Antibody Fv design against a carboxymuconolactone decarboxylase-like protein

The target is a carboxymuconolactone decarboxylase-like domain-containing protein from Actinomycetes.

Target sequence: MSDRFPLLRPDSLDPEQRSLYKDITAPPRANGPFRILHDDGTLAGPFNALLHAPAIGNAVQQLGAALRFRGTLQDRTRELAICAVAAALDAEYEWYAHSRVARNVGVTDAELDQVRSGAVPPSATECESAALLLTRELIAEAGVSGRIYAQALEQLGHQGITELTVLVGYYRTLAGLLAVADVAVPAEPSALSSGTTER

Starting heavy-chain and light-chain variable domains, each numbered sequentially: VH: EVKLVESEGGLVQPGSSMKFSCTASGFIFSYYYMAWVRQVPGKGLEWVANIGSSGASIDYLDSLKSRFIISRDNAKNILYLQMSSLKSEDTATYYCARGSYLGRLDYWGQGTTLTVSS VL: DIVMTQSQKFMSTSVGDRVSVTCKASQNLLYYVAWYQQKPGQSPKALIYSASTRASGVPDRFTGSGSGTDFTLTINNVQSEDLAYFCQQVLTDKLTFGGGTKLEIK

This is the structural model for those sequences.
């Protein structure tokens, strides 16, 4: 692990940090498909950096929870868009985390390969296609064409467009925190039993 | 640092087969799509094939689709190009390249030369 | 397939000049174009993506512009190592290249 942002131990947190730590580690995040805690109870990924600025970190955590657990985007649509942001930024930690979440909501390896390259999967629904095309233009920061906006309005509505736009910005912010903190992707358990050697 | 190293090239006769490998290091190989691009001496770049990060998505230049097979071994961090029924027009330097978002080929190997000559 | 045309195969220039390399697409690409540089005896290097975004470590003397079907790479202060430039469409997974433009530097 990089030493840029010291991992804050749970037993050394001040009251504001402890409140944030509890909010981050609560369900449903606690039961997700990737680790948010190291073995010693310190926070993994971008979450340790948020503890270092707990007032701002609380707002960021709440936004992330709202986007992931209380938004109206269908699960597949949301995770495809997050994976597209990770792909565009070469954000390996975000790819690690959200490719796993995406698989849990039915995104296939072929679909992830296509999103990794910036493509819209041929198997995508019209809603998913509209979301990925809007995400591509948001990432490129070259404006949003009238044609892509109209397609997004038809498929996502104003609420979906707002949620998706905020989602893209939120994951760009997390990618920045991961980069500044030089957070490593967890090692794959390649030395484990034959159960992991099946294709 | 990102490194891509192609296997040694060679001189082969028309109709032969050849397999190139590209060994990757300095990044999480299984997270990136990979490409082969070739260059005839004195000519421009020609995209050959792409393979998605998991290996599930594959695209070829249409004229090569029946003769070339791209594959990858994510456990060993190796990209492959299997070439069969080789023709003189396949004579080129072949580059391994790492792909990023929207077809961006951000890192390239040094290239390896195939000569197909009778 | 999308055809990328670089009509100038060779361009004569001198060190310090400003040069524009053009690329025309057979269909509307919006901004989905990349540019590559190749020096003698070296592999290609990414310069520009999304039509105008410089790749990491690329000096600001390289500028990409254009959208739709017409794209331009502008090279200010041409240097003796500037040699060959290729455009590439990245709208589709079939990553077609232009034929390239080689600078003949005096």
């Amino acid at each position: 692990m990089s030493d840029r942002f010291p991992l804050l131990r749970p037993d050394s947190l001040d009251p504001e940090q402890r409140s944030l730590y509890k909010d981050i580690t609560a369900p449903p995040r606690a039961n997700g498909p990737f680790r948010i805690l190291h073995d010693d109870g310190t926070l993994a990924g971008p979450f340790n950096a948020l503890l270092h600025a707990p007032a701002i970190g609380n707002a960021v955590q709440q936004l992330g929870a709202a986007l992931r657990f209380r938004g109206t985007l269908q699960d597949r649509t949301r995770e495809l868009a997050i994976c597209a942001v990770a792909a565009a930024l070469d954000a390996e930690y975000e790819w690690y985390a959200h490719s796993r979440v995406a698989r849990n909501v039915g995104v296939t390896d072929a679909e992830l390969d296509q999103v990794r390259s910036g493509a819209v999967p041929p198997s995508a629904t019209e809603c998913e296609s509209a979301a990925l095309l809007l995400t591509r233009e948001l990432i490129a920061e070259a404006g949003v064409s009238g044609r892509i906006y109209a397609q997004a309005l038809e498929q996502l509505g104003h609420q979906g467009i707002t949620e998706l736009t905020v989602l893209v910005g939120y994951y760009r912010t997390l990618a920045g925190l991961l980069a500044v903190a030089d957070v490593a992707v967890p090692a794959e358990p390649s030395a484990l039993s034959s159960g992991t050697t099946e294709r | 640092e990102v490194k891509l190293v192609e296997s040694e090239g060679g001189l082969v006769q028309p109709g032969s087969s050849m397999k190139f490998s590209c060994t990757a290091s300095g990044f999480i190989f299984s997270y990136y799509y990979m490409a082969w691009v070739r260059q005839v001496p004195g000519k421009g770049l020609e995209w050959v094939a792409n393979i998605g990060s998991s290996g599930a998505s594959i695209d070829y230049l249409d004229s090569l689709k029946s003769r070339f097979i791209i594959s990858r071994d994510n456990a060993k961090n190796i990209l492959y190009l299997q070439m069969s029924s080789l023709k003189s027009e396949d004579t080129a330097t072949y580059y391994c390249a790492r792909g990023s978002y929207l077809g961006r080929l951000d890192y390239w190997g040094q290239g390896t030369t195939l000569t197909v000559s009778s | 397939d999308i055809v990328m045309t670089q009509s100038q195969k060779f361009m004569s220039t001198s060190v310090g000049d400003r040069v524009s390399v053009t690329c025309k697409a057979s269909q509307n690409l919006l901004y989905y174009v990349a540019w590559y540089q190749q020096k003698p005896g070296q592999s290609p290097k990414a310069l520009i993506y999304s039509a105008s975004t410089r790749a990491s470590g690329v000096p600001d003397r390289f500028t990409g512009s254009g959208s739709g079907t017409d794209f331009t790479l502008t090279i200010n202060n041409v240097q003796s190592e500037d040699l060959a430039y290729f455009c590439q469409q990245v709208l589709t997974d079939k990553l077609t290249f232009g034929g390239g433009t080689k600078l003949e530097i005096k």

All structures and outcomes here come from computed predictions of the interface, and no affinity has been measured.

1. The first candidate carries heavy-chain I28T in CDR-H1, and the modelled interaction gets much weaker. In the starting design, the isoleucine rests against target E92 in a helix and target V185 in a loop. With threonine, the antibody has no reliably predicted placement on the target, so there are no new contacts to compare. Threonine is smaller and more polar, and the lost nonpolar surface may matter in this particular sequence background. The starting design remains the current lead.

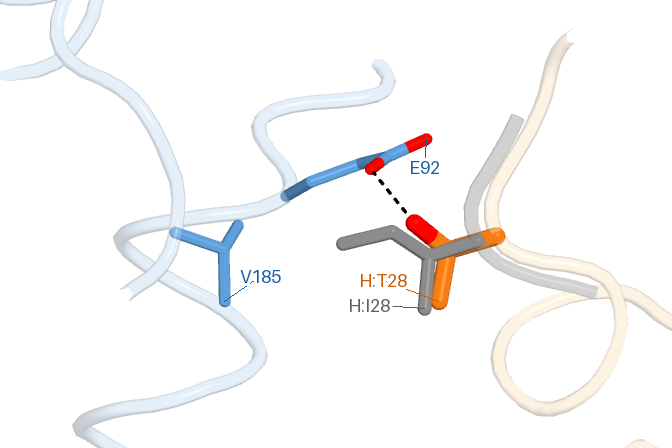
Heavy-chain I28T beside target E92 and V185, with the old side chain in gray, the new one in orange and target residues in blue. Dashes in these pictures mark polar contacts in a single prediction; the discussion ignores those that don't recur across predictions.

2. Heavy-chain S54K and S57T in CDR-H2 are combined with light-chain Y32Q in CDR-L1. The modelled interaction weakens sharply. In the current lead, both serines hydrogen-bond to target D113, while heavy-chain S54 also lies against target D109 and heavy-chain S57 bonds to the backbone of target A110. Light-chain Y32 rests on target R136. The candidate's binding position is too uncertain to interpret. Although lysine complements the aspartates in charge, it may be a poor substitute for a short hydroxyl contact, and glutamine lacks the ring that meets the arginine. No single replacement can be blamed, and all three are dropped.

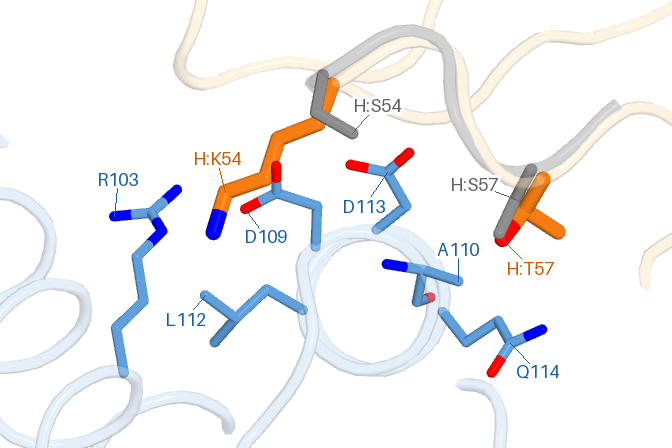
Heavy-chain S54K and S57T, laid onto the earlier design's pose, near target D109, A110, D113 and Q114.

3. With heavy-chain A56E and S57R, both in CDR-H2, the modelled interaction is far weaker. Heavy-chain A56 normally sits against target D109 and A110, with its backbone bonded to target D113, and heavy-chain S57 continues that hydrogen-bond network. No trustworthy arrangement of the complex emerges for the candidate. A glutamate so close to two aspartates could be repelled, and arginine cannot copy the geometry of the serine's bonds, but these effects are not separated. The current lead stands.

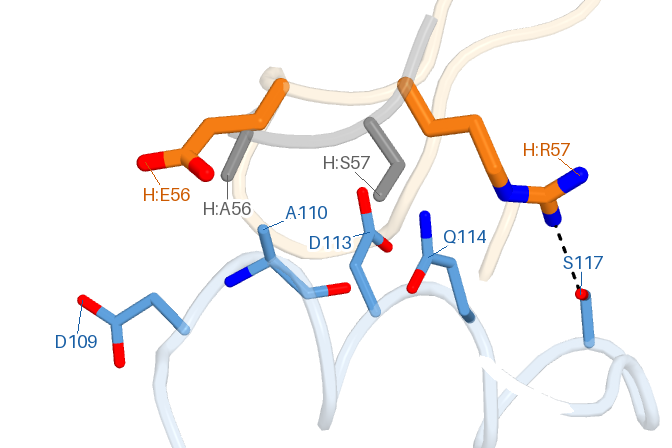
Heavy-chain A56E and S57R with target D109, A110, D113, Q114 and S117.

4. Light-chain L91Y, in CDR-L3, leaves the modelled interaction essentially unchanged. The leucine only grazes target R136, and the tyrosine makes no consistent contact with the target. An aromatic ring can pair well with arginine, but this one does not appear to engage it. The replacement is not kept.

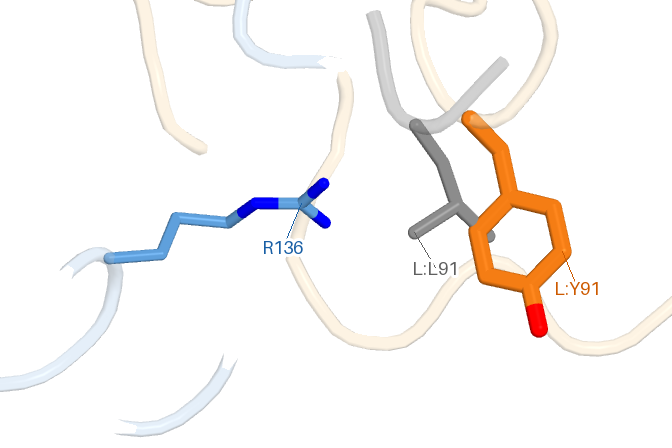
Light-chain L91Y and target R136.

5. Next comes heavy-chain I28M in CDR-H1, for which the modelled interaction holds about level. Methionine preserves the isoleucine's packing against target E92 and V185 and adds a backbone hydrogen bond to E92. A flexible nonpolar side chain seems able to cover the same patch, although the extra bond brings no clear benefit. The current lead keeps its isoleucine.

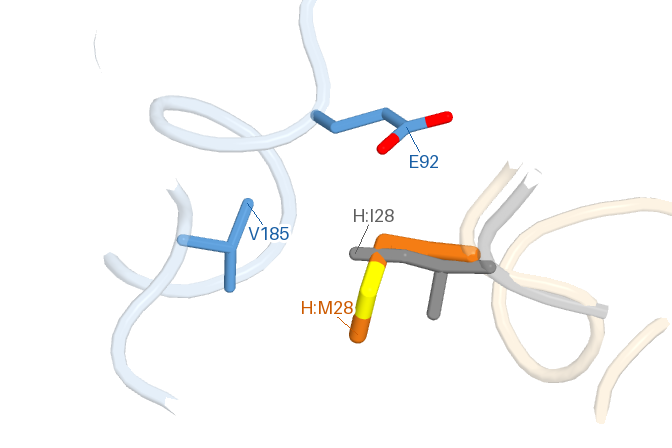
Heavy-chain I28M next to target E92 and V185.

6. Replacing a CDR-H3 arginine, heavy-chain R104H, makes the modelled interaction much weaker. The arginine has only glancing contact with target A88 and D90, and the histidine version cannot be positioned on the target with confidence. Such light contacts do not explain so large a loss. Histidine is shorter and mostly uncharged, so the cause might be reduced positive charge near target D90 or an altered loop shape. The arginine stays.

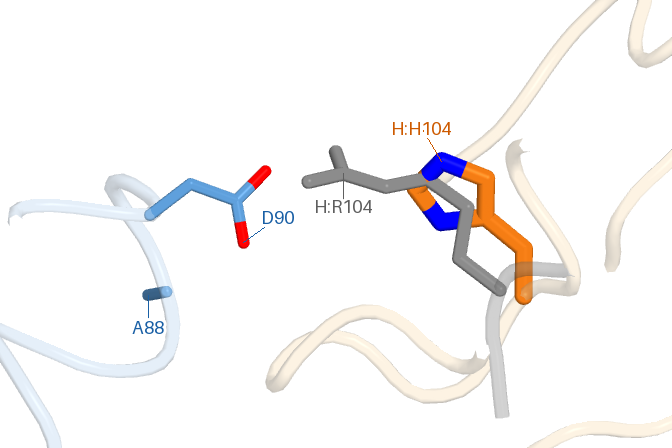
Heavy-chain R104H, laid onto the earlier design's pose, near target A88 and D90.

7. The candidate with heavy-chain R98N, at the base of CDR-H3, shows a steep fall in the modelled interaction. This arginine just reaches target D90, and with asparagine the prediction settles on no dependable complex. As in candidate 6, a positive charge disappears near this acidic loop residue, which suggests that charge balance matters even where direct contact is sparse. The arginine may also support the base of the antibody loop. The current lead is retained.

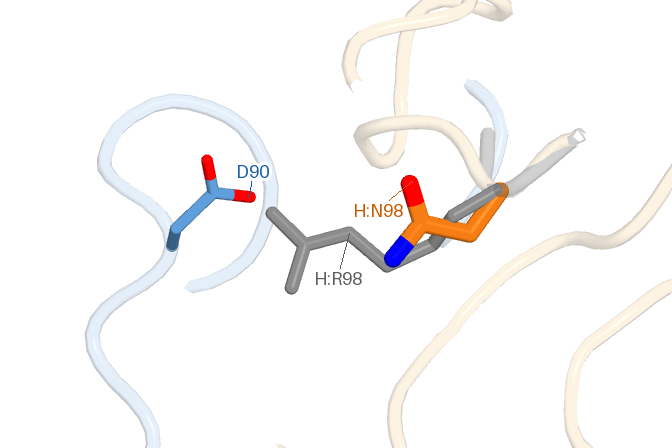
Heavy-chain R98N, laid onto the earlier design's pose, with target D90.

8. Heavy-chain Y33N changes CDR-H1, and the modelled interaction gets stronger. The tyrosine lies against target S117, whereas the asparagine hydrogen-bonds to the backbone of target D113 and packs against target R116. A compact amide appears to suit this helix better than a large ring because it can reach a main-chain partner. The gain comes despite the loss of the bond from heavy-chain S57 to target A110 and of heavy-chain L102 packing on target R136. This candidate becomes the current lead.

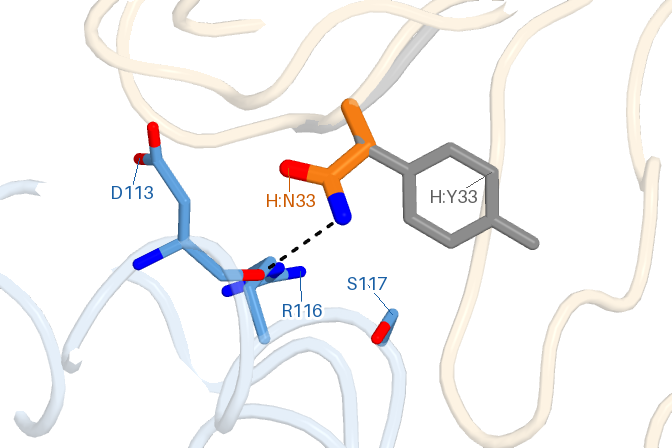
Heavy-chain Y33N with target D113, R116 and S117.

9. After heavy-chain G55S in CDR-H2, the modelled interaction is about as strong as before. Glycine and serine both make only marginal contact with target D113. The loop apparently has room for a small side chain here, but the added hydroxyl forms no new bond to the target. Glycine is retained.

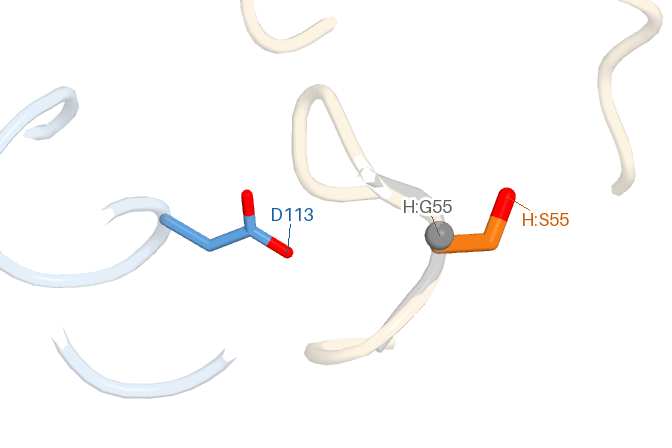
Heavy-chain G55S beside target D113.

10. This candidate pairs heavy-chain N33I in CDR-H1 with heavy-chain S100G in CDR-H3, and the modelled interaction gets weaker. Isoleucine packs against target R116 and S117 but cannot make the asparagine's hydrogen bond to the target D113 backbone. Glycine still brushes target R116 and S117, without the serine's faint contact with target D90. Heavy-chain Y101 also loses contact with target A84, as does light-chain Y31 with target A140. The missing amide bond is a plausible cause, consistent with candidate 8, though added flexibility from glycine could contribute. Neither replacement is carried forward.

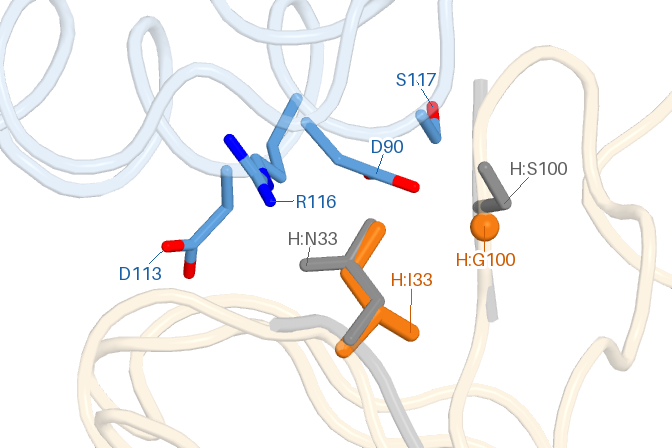
Heavy-chain N33I and S100G among target D90, D113, R116 and S117.

11. Heavy-chain S100A in CDR-H3 and light-chain T53K in CDR-L2 together strengthen the modelled interaction. Alanine keeps the serine's light touch on target R116 and S117 and gives up the one on target D90. The threonine has no persistent target contact, while the longer lysine hydrogen-bonds to the backbone of target A140. Heavy-chain S57 regains its bond to target A110 and packs against target D113, and heavy-chain L102 again meets target R136, although light-chain Y31 leaves target A140. The lysine's reach offers an explanation, but the alanine could also help by adjusting CDR-H3. Both enter the current lead.

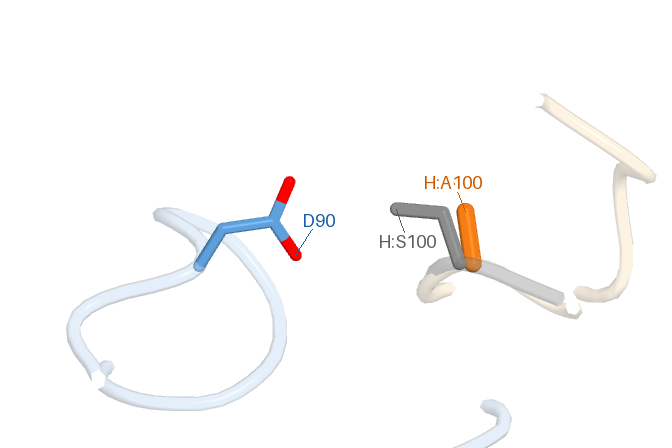
Heavy-chain S100A and target D90.

12. The next candidate has heavy-chain I28T in CDR-H1, S57Y in CDR-H2 and G99I in CDR-H3. Its modelled interaction is stronger. Threonine keeps the backbone hydrogen bond to target E92 seen in the current lead and trades packing on target E92 and V185 for a further hydrogen bond to the glutamate. Tyrosine loses the serine's bond to target A110, keeps the backbone bond and packing at target D113, and extends onto target Q114. Isoleucine just touches target S117, where glycine had no regular contact, and heavy-chain Y31 gains packing on target V185. The same threonine fared badly in candidate 1, so its effect seems to depend on the surrounding sequence. All three replacements pass into the current lead, with their individual shares unknown.

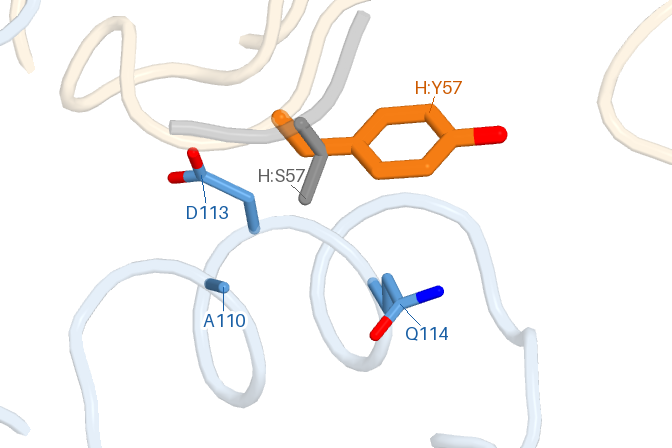
Heavy-chain S57Y with target A110, D113 and Q114.

13. Combining heavy-chain S54N in CDR-H2 with heavy-chain L102I and D106S in CDR-H3 makes no appreciable difference to the modelled interaction. Asparagine preserves the serine's bonds to target D113 and adds bonds to target R103 and the target D109 backbone. Isoleucine matches leucine, keeping the main-chain bond with target S117 and the packing on target G118 and R136. The new serine removes a negative charge near target D90, and heavy-chain Y32 gains contact with that residue. These changes look favorable or neutral, so the contacts do not explain the lack of gain. The current lead is unchanged.

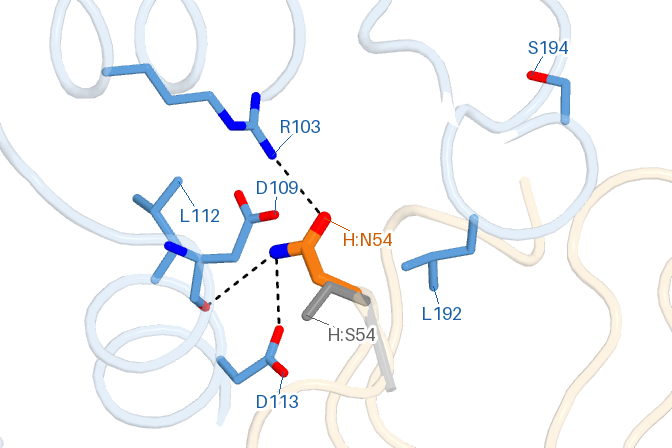
Heavy-chain S54N near target R103, D109, L112 and D113.

14. With heavy-chain I99Y in CDR-H3, the modelled interaction becomes far weaker. Both side chains make only slight contact with target S117, and the differences lie elsewhere. Heavy-chain T28 loses its backbone bond to target E92, heavy-chain Y32 no longer packs against that glutamate, and heavy-chain R98 loses the salt bridge it makes with target D90 in the current lead. The bulky ring probably displaces neighboring parts of the antibody in a way that glycine and isoleucine do not. Isoleucine stays.

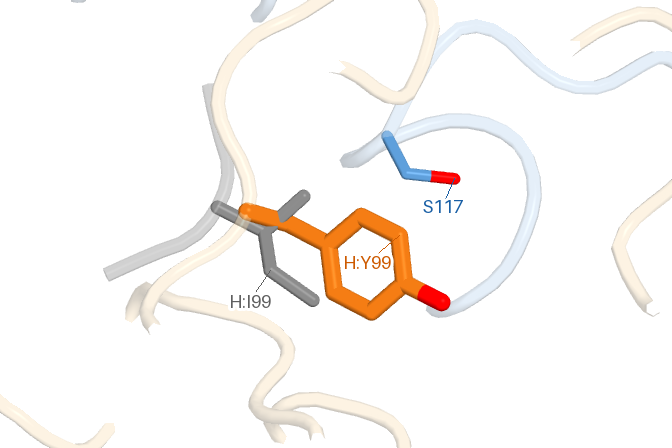
Heavy-chain I99Y beside target S117.

15. Heavy-chain Y31R in CDR-H1 is tested with heavy-chain S53P in CDR-H2, and the modelled interaction weakens. The tyrosine spans target E92, W95, Y96 and V185. Arginine retains the backbone bond to target R116 and the packing on target E92, adding a salt bridge there, but leaves the other three residues. Proline lies against target D113 and R116 in place of the serine's hydrogen bonds to D113, since it has neither a hydroxyl nor a backbone NH. Heavy-chain T28 and Y32 also lose their hydrogen bonds to target E92. The salt bridge and some added packing at target A110 and S117 apparently fail to offset these losses, which cannot be assigned to one replacement. Both are set aside.

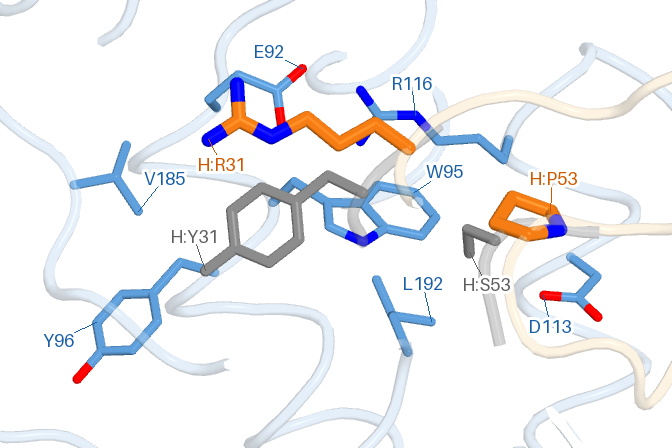
Heavy-chain Y31R and S53P with target E92, W95, Y96, D113, R116 and V185.

16. Heavy-chain Y31I, alone in CDR-H1, greatly weakens the modelled interaction. Isoleucine keeps the backbone bond to target R116 and the contacts with target E92 and W95, but misses target Y96 and V185. Heavy-chain Y32 gains a hydrogen bond to target D90 while losing its packing on target E92. The heavy-chain T28 backbone bond to target E92 and the heavy-chain R98 salt bridge to target D90 also disappear. Together with candidate 15, this suggests that the patch suits a broad aromatic ring, and that nonpolar character alone is insufficient. The tyrosine is kept.

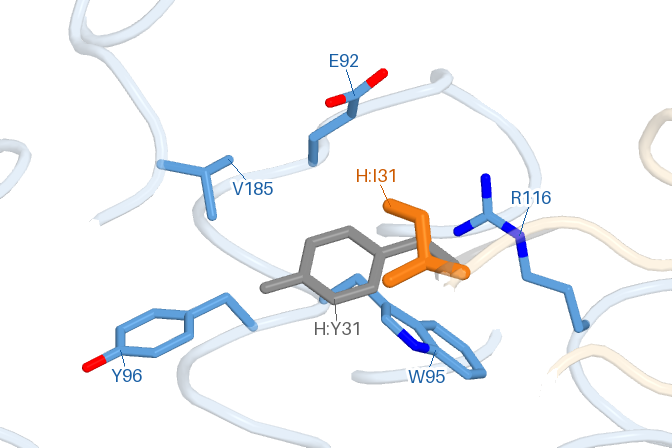
Heavy-chain Y31I against target E92, W95, Y96, R116 and V185.

The best design overall is candidate 12, which carries heavy-chain I28T, Y33N, S57Y, G99I and S100A and light-chain T53K. Its modelled interaction is much stronger than that of the starting design, and its interface is predicted with confidence.

Final sequences: VH: EVKLVESEGGLVQPGSSMKFSCTASGFTFSYYNMAWVRQVPGKGLEWVANIGSSGAYIDYLDSLKSRFIISRDNAKNILYLQMSSLKSEDTATYYCARIAYLGRLDYWGQGTTLTVSS VL: DIVMTQSQKFMSTSVGDRVSVTCKASQNLLYYVAWYQQKPGQSPKALIYSASKRASGVPDRFTGSGSGTDFTLTINNVQSEDLAYFCQQVLTDKLTFGGGTKLEIK

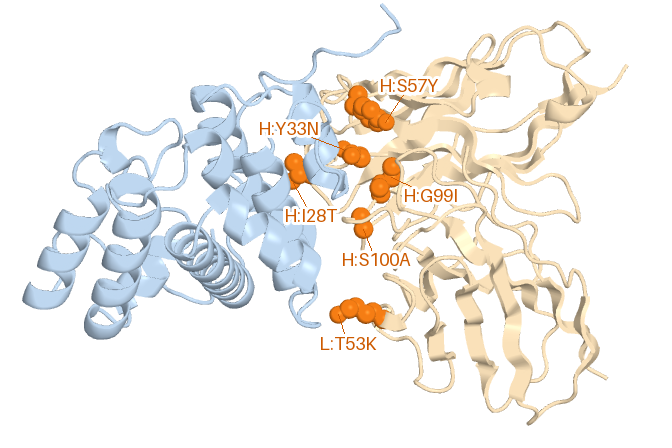
The whole final complex, with the target in pale blue, the antibody in pale orange and side chains that differ from the start as orange spheres.

Against this target, the predictions favor an interface carried mainly by the heavy chain. Around target E92, they favor an aromatic heavy-chain Y31 that also covers target W95, Y96 and V185, flanked by hydrogen-bond donors at heavy-chain 32 and, in the final background, 28. Along the helix bearing target D113, they favor short polar side chains: asparagine at heavy-chain 33, serine at 53, and serine or asparagine at 54. Heavy-chain 56 stays small, while 57 accommodates tyrosine.

In CDR-H3, the predictions favor keeping heavy-chain R98 and R104 near target D90. Heavy-chain Y101, never varied, covers target A84, A87, A88, G118, R136 and I139, and heavy-chain 102 accepts leucine or isoleucine against target G118 and R136. Light-chain Y32 meets target R136, and light-chain K53 reaches the target A140 backbone, although the lysine's benefit is not isolated.

The predictions argue against removing either of those arginines, giving up the ring at heavy-chain 31 or placing a bulky aromatic at heavy-chain 99. Long charged side chains in CDR-H2 also fare poorly, though they are tested only in combinations. Extra hydrogen bonds or salt bridges do not reliably strengthen the modelled interaction, and the favored designs preserve the contacts around target D90, E92 and D113 together.